Interviewer: The target is acylphosphatase, a small enzyme that hydrolyzes acyl phosphates, and the binder is a nanobody.

Target sequence: MSDRTRAHVYVTGRVQGVFFRATTRDTAREEGADGWVKNLDDGRVEAVFEGPSAVVEAMVEFCHEGSPQARVEDVEVTEEDPEGIEGFEIRR

Starting binder, numbered sequentially rather than by an antibody scheme: QVQLVESGGALVQPGGSLRLSCAASGFDVSEYYMRWYRQAPGKEREWVAGMIGRRSLTSYEDSVKGRFTISRDDARNTVYLQMNSLKPEDTAVYYCNVYLEGNYWGQGTQVTVSS

Predicted structure:
């Protein structure tokens, strides 16, 4: 029925305080991904991306690079059933 | 026990092709984010490609996009990396990787691209 998919992502490295979340949101809006991104207390970044498979693939690729000042050491990805999120926002 | 065993590395000429295999045991490759990394002499290990989920979502590092293809055979519990249009800068040890409760790595397989 739908080409919609959902990826739940955790990013490890120097990824907080380097504009990672803002860059993720801007990139998601450019690609057309729905979802959210937030900082975790343990220093990781957590994100969810929903959309067409190609859009979600682009966002997972972005996470391996991150923002210009970021240094990404690991990216964990889990496929989940879509929840119907609309829009992309930074969460706390 | 979780194990990853890479194979298929070889010496090839520039422009050549290789297919690497990663035979997995102890978990189902279709359920986890399977990745290929590589490490050239004197460099840090770098991510090359990844594949996740039953939809087989794929992602690639920029320098390999369009030349490398990650795929899998669920019946054999094996992940592949098809490498085309190989260049000298692709010379590295290639590792298969999965994160479960921690990172698991194979032993690596050497790919050398040289005239």
């Amino acid at each position: 029925m739908s080409d919609r998919t959902r990826a739940h992502v955790y990013v490890t490295g120097r990824v907080q305080g380097v504009f990672f979340r803002a860059t993720t949101r801007d990139t998601a809006r450019e690609e057309g991904a729905d979802g959210w991104v937030k900082n975790l207390d343990d220093g990781r970044v957590e994100a969810v991306f929903e959309g067409p498979s190609a859009v979600v693939e682009a966002m997972v690729e972005f996470c391996h690079e991150g923002s210009p000042q970021a240094r990404v050491e690991d990216v964990e990805v889990t496929e989940e059933d879509p929840e119907g999120i609309e829009g992309f926002e930074i969460r706390r | 026990q979780v194990q990853l065993v890479e194979s298929g590395g070889a010496l090839v000429q520039p422009g050549g092709s290789l297919r690497l295999s990663c035979a997995a045991s102890g978990f189902d490759v279709s359920e986890y984010y399977m990745r290929w990394y590589r490490q050239a002499p004197g460099k840090e290990r770098e991510w090359v490609a990844g594949m996740i989920g039953r939809r087989s979502l794929t992602s690639y590092e920029d320098s390999v996009k369009g030349r490398f293809t990650i795929s899998r055979d669920d019946a054999r519990n094996t992940v592949y990396l098809q490498m085309n249009s190989l260049k000298p800068e692709d010379t590295a040890v290639y590792y298969c990787n999965v994160y479960l409760e921690g990172n698991y790595w194979g032993q690596g397989t050497q790919v050398t691209v040289s005239s």

Where is the site?

Designer: It spans a helical face, including target E57, E61 and H64, and a neighboring strand running through D74, V75, E76, V77 and E79. The surface is acidic, with hydrophobic patches. Every structure and outcome here is a computed prediction, with nothing measured in a lab. Each step is compared with the baseline, the best design so far.

Interviewer: Does R54->L, in the binder's CDR2, strengthen its hold on the target?

Designer: No, predicted binding gets weaker. Leucine keeps arginine's backbone hydrogen bond to target E79, but the neighboring binder R55 shifts from E79 to T5. That rearrangement may be the cost, though the contacts don't settle it.

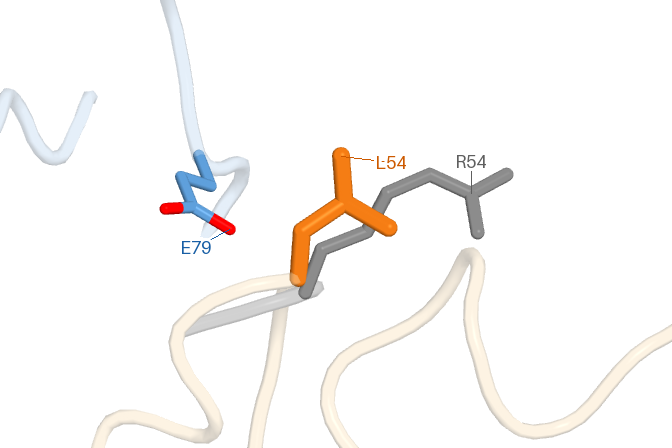
R54->L near target E79, with the old side chain gray, the new one orange and target residues blue. The close-ups each come from a single predicted structure, whose polar contacts are dashed; the discussion ignores those that don't recur across predictions.

Interviewer: Would R35->M + N103->I leave it binding any differently?

Designer: Yes, far more weakly in the prediction, with no reliable placement on the target. R35 in CDR1 forms salt bridges with target D74 and E76 and hydrogen-bonds to the V75 backbone, while N103 in CDR3 hydrogen-bonds to D74. Greasy replacements probably leave those acids without partners, but I can't divide the blame.

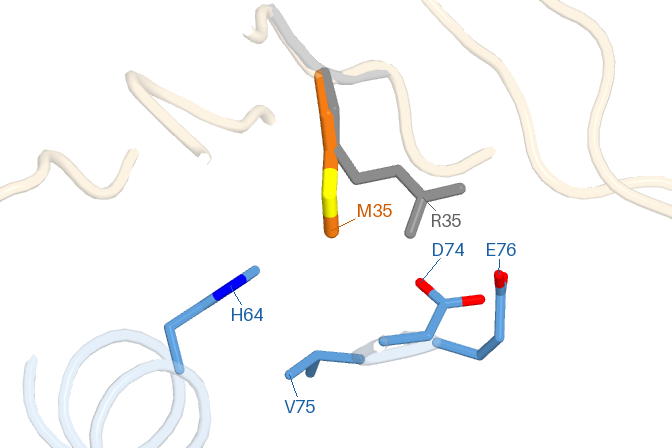
R35->M, overlaid on the earlier pose, with target H64, D74, V75 and E76.

Interviewer: Say we engineer in T58->Y + N103->H. Gain, loss, or no real change?

Designer: A predicted gain, and both enter the baseline. Position 58 in CDR2 keeps its backbone hydrogen bond to target E57, and histidine takes over asparagine's bond to D74. The partners are the same, so the contacts don't reveal which change helps or why.

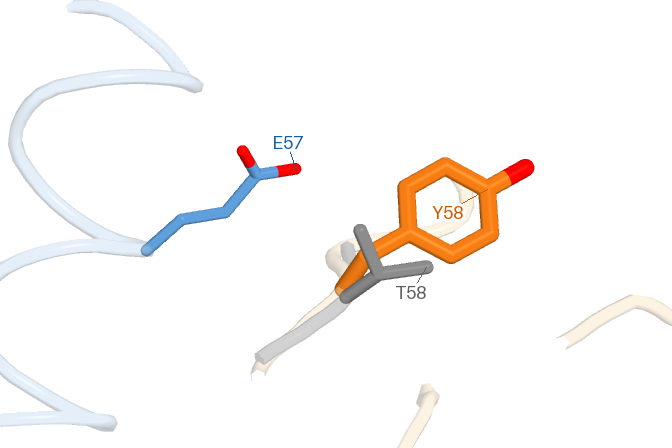
T58->Y beside target E57.

Interviewer: Rank Y58->T + E101->G against the baseline. Which binds more strongly?

Designer: The baseline, as modelled. Position 58 still bonds to target E57, and 101 in CDR3 has no steady contact either way. Binder I52 picks up T78 and S59 bonds to the E57 backbone, yet these additions don't rescue it. Either change could be responsible.

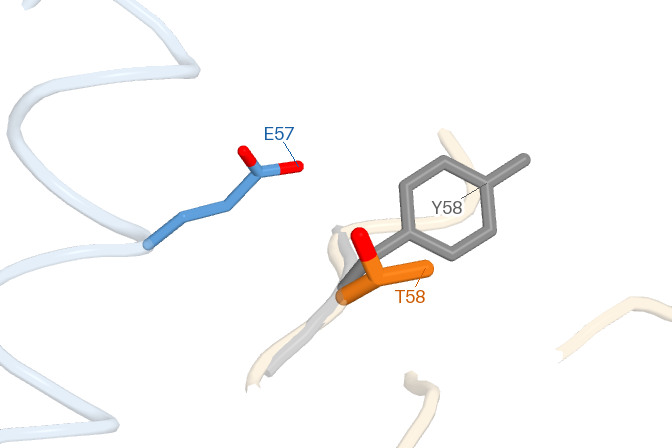
Y58->T beside target E57.

Interviewer: Could you check whether Y99->N gives the target a stronger partner?

Designer: Yes, a stronger one is predicted, and N99 joins the baseline. Tyrosine at this CDR3 position rests against target E76, whereas asparagine hydrogen-bonds to it. An amide plausibly suits that carboxylate, and this time the credit belongs to a single change.

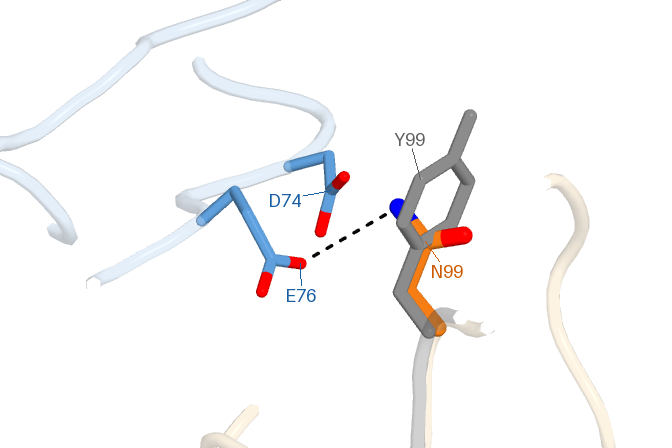
Y99->N with target D74 and E76.

Interviewer: Does R54->A strengthen binding?

Designer: No, predicted binding stays roughly where it is, and R54 remains. The bond to target E79 comes from the backbone, so alanine makes it too. Arginine's charge looks dispensable here, which suggests the earlier loss has more to do with leucine itself or that earlier baseline.

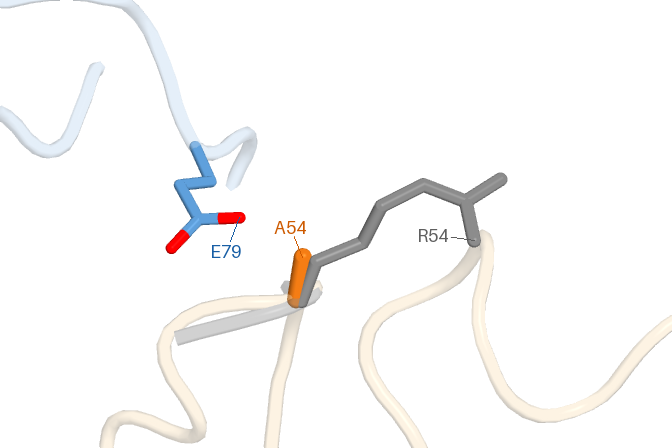
R54->A near target E79.

Interviewer: Would I52->L + Y58->K + S59->R make any difference?

Designer: Yes, expected binding is much weaker, and the binder finds no convincing position. In the baseline, these CDR2 residues lie against target V77, bond to E57 and touch E61, respectively. Added positive charge might seem ideal near acids, but a reshaped 52 or a bulky 59 may spoil the fit.

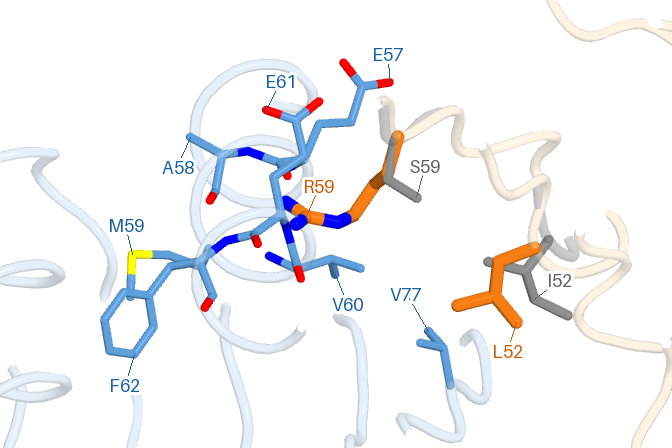
I52->L + S59->R, overlaid on the earlier pose, with target E57, V60, E61 and V77.

Interviewer: Say we introduce Y33->E + G53->R. Gain, loss, or no real change?

Designer: A large predicted loss, with no dependable docking. Y33 in CDR1 hydrogen-bonds to target H64 and nestles against H64 and V77, while G53 only grazes E79. Glutamate removes the ring and brings negative charge to an acidic surface, and arginine may not fit where glycine sits. Either could explain it.

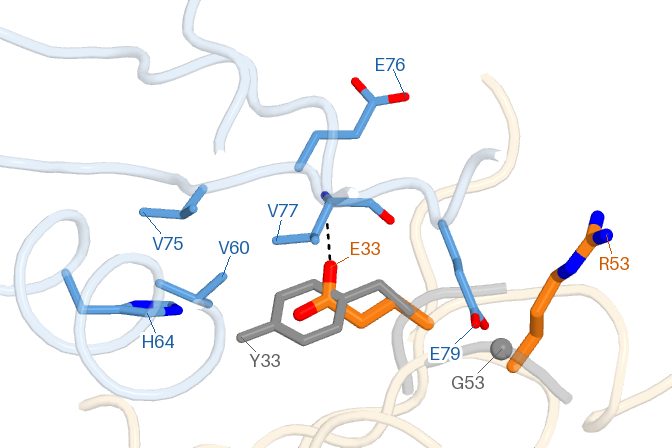
Y33->E + G53->R with target H64, V77 and E79.

Interviewer: How does R55->H + N99->F + H103->N rank against the baseline?

Designer: The baseline is predicted to bind far more strongly. R55 in CDR2 now has a salt bridge to target D81 and a backbone bond to E79. Histidine loses both, though it still lies against E79 and makes another hydrogen bond to it. F99 touches E76 without bonding, and N103 keeps the D74 bond. The lost polar contacts may add up.

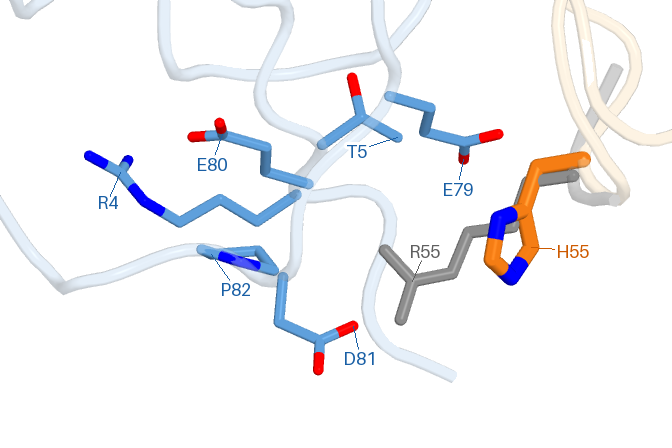
R55->H with target E79 and D81.

Interviewer: Could you check whether R55->H + Y58->T makes a stronger partner?

Designer: No, an equivalent one in the model, so neither is kept. H55 gives up the salt bridge to target D81, but retains the E79 backbone bond, adds another bond to E79 and touches T5. T58 still bonds to E57. Histidine at 55 therefore seems unlikely to explain the previous drop alone.

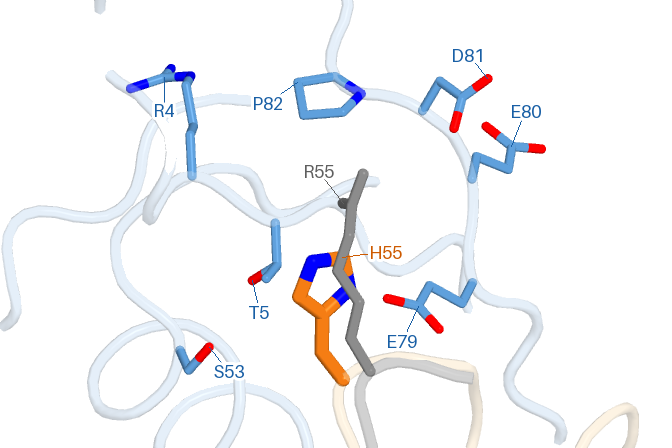
R55->H with target T5, E79 and D81.

Interviewer: Does Y33->V + R54->H improve the hold?

Designer: No, predicted binding gets far weaker, and the placement becomes uncertain. Valine cannot reproduce tyrosine's hydrogen bond to target H64 and has less surface to span H64 and V77. Since position 54 bonds to E79 through its backbone and tolerates alanine, I suspect the missing tyrosine, without being able to clear histidine.

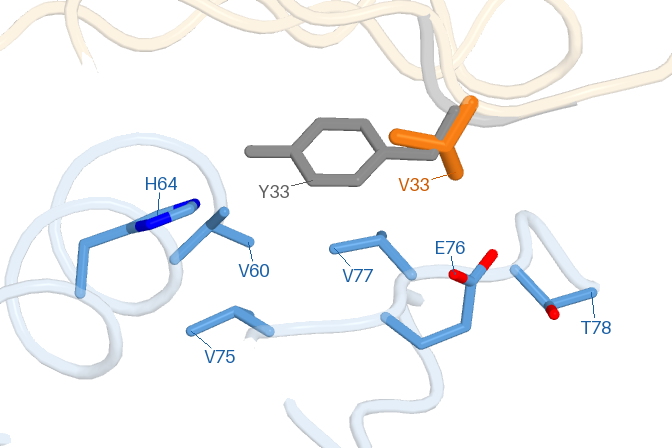
Y33->V, overlaid on the earlier pose, with target H64, V75 and V77.

Interviewer: Would I52->V + R55->H + N99->Y bind any differently?

Designer: No, essentially no differently in the prediction, and the baseline stands. The smaller valine still meets target V77, H55 trades the D81 salt bridge for extra bonding to E79, and Y99 leans on E76 without a hydrogen bond. Because tyrosine undoes an earlier gain, the other changes may be compensating.

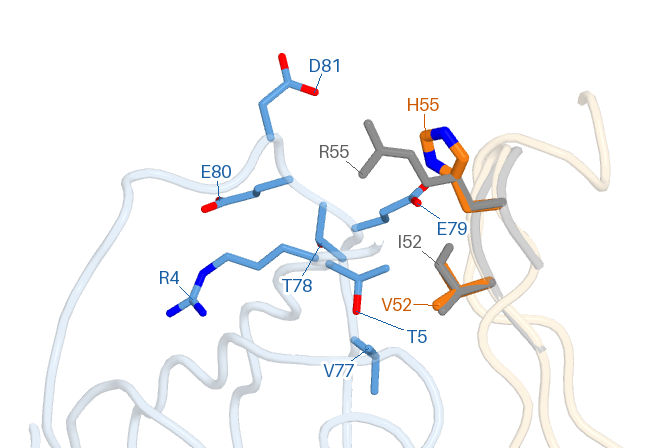
R55->H + I52->V with target V77, E79 and D81.

Interviewer: Say we put in R35->N + I52->H. Gain, loss, or no real change?

Designer: A heavy computed loss, with no trustworthy binding arrangement. Asparagine is too short and uncharged to replace arginine's salt bridges to target D74 and E76, and histidine puts a polar ring against hydrophobic V77. Both replacements of R35 accompany a collapse, though neither is tested alone.

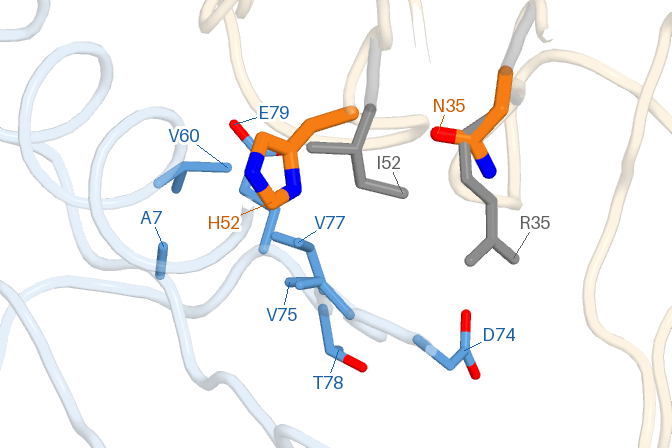
I52->H + R35->N, overlaid on the earlier pose, with target D74, V75 and V77.

Interviewer: Which binds more strongly, S56->G + N99->R or the baseline?

Designer: Neither, as their predictions look equivalent, so the baseline stays. Position 56 in CDR2 just brushes target E57 either way. R99 exchanges the hydrogen bond to E76 for a salt bridge to D74, which suggests that either acid can serve as its polar partner.

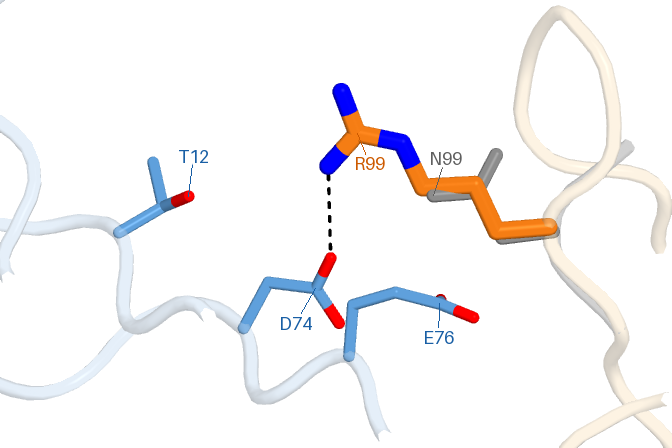
N99->R with target T12, D74 and E76.

Interviewer: Could you check whether I52->V + R55->H + S56->H gives a stronger partner?

Designer: Yes, it is predicted to, and all three enter the baseline. V52 keeps contact with target V77, H55 again swaps the D81 salt bridge for extra bonding to E79, and H56 hardly reaches E57. This differs from the earlier neutral trio by keeping N99 and adding H56, so either may account for the difference.

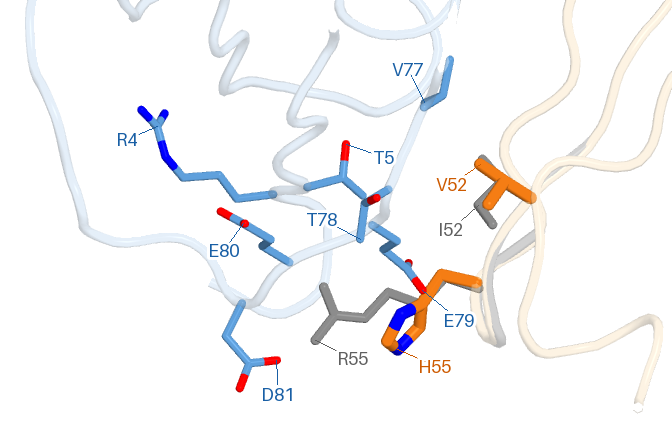
R55->H + I52->V with target T5, V77, E79 and D81.

Interviewer: Does L57->Y + Y58->K strengthen binding?

Designer: No, modelled binding gets much weaker. L57 in CDR2 sits among target T5, S53, V56 and E57. Tyrosine loses S53 but reaches E79 and hydrogen-bonds to T5 and the R6 backbone. K58 keeps the E57 bond, and H55 gains contact with T5. The richer contacts don't explain the loss. The ring may fit poorly, or lysine, present in another large loss, may be at fault.

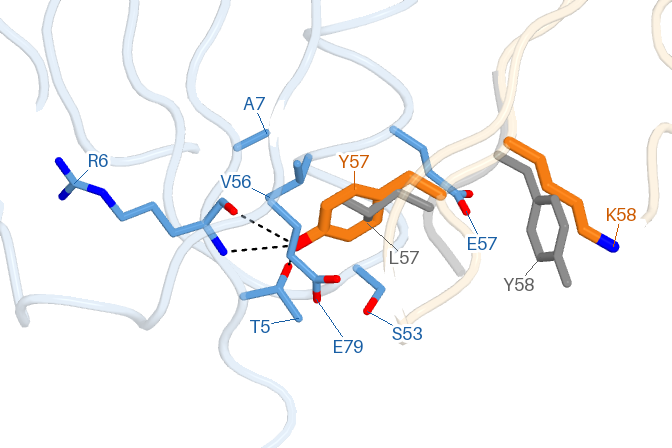
L57->Y + Y58->K with target T5, R6, S53, V56, E57 and E79.

Interviewer: Which design is best overall?

Designer: The one carrying I52->V + R55->H + S56->H + T58->Y + Y99->N + N103->H. It is predicted to bind far better than the start, with a confidently modelled interface.

Its sequence is: QVQLVESGGALVQPGGSLRLSCAASGFDVSEYYMRWYRQAPGKEREWVAGMVGRHHLYSYEDSVKGRFTISRDDARNTVYLQMNSLKPEDTAVYYCNVNLEGHYWGQGTQVTVSS

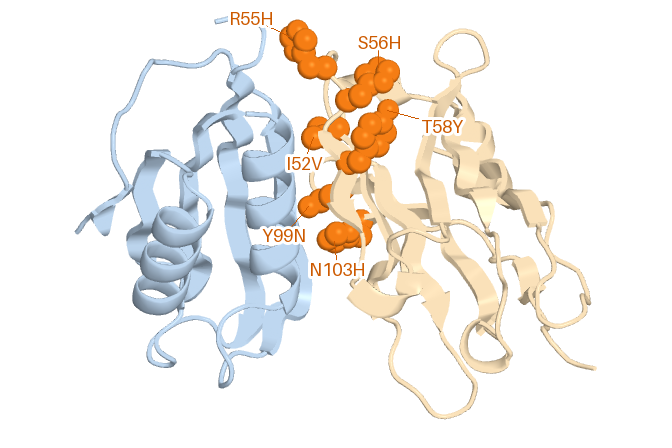
The final complex, with the target pale blue, the binder pale orange and side chains that differ from the start as orange spheres.

Interviewer: What does this target want from a binder?

Designer: The predictions favor polar partners for target D74 and E76: a long, positive R35, with hydrogen-bonding N99 and H103. They favor aromatic Y33 across H64 and V77, a branched hydrophobic valine or isoleucine at 52 against V77, and leucine at 57 between T5 and the helix.

Target E79 takes backbone bonds from binder 54 and 55, with histidine at 55 adding a further bond. Along the helix, the favored design keeps binder W47 against H64, Y58 bonded to E57, and small S59, Y60 and K65 at E61.

The predictions argue against leucine at 54 and, less certainly because the changes come in combinations, against replacing Y33 or R35, enlarging 53, 57 or 59, or putting lysine at 58. Even on this acidic surface, extra positive charge or additional contacts don't guarantee better predicted binding.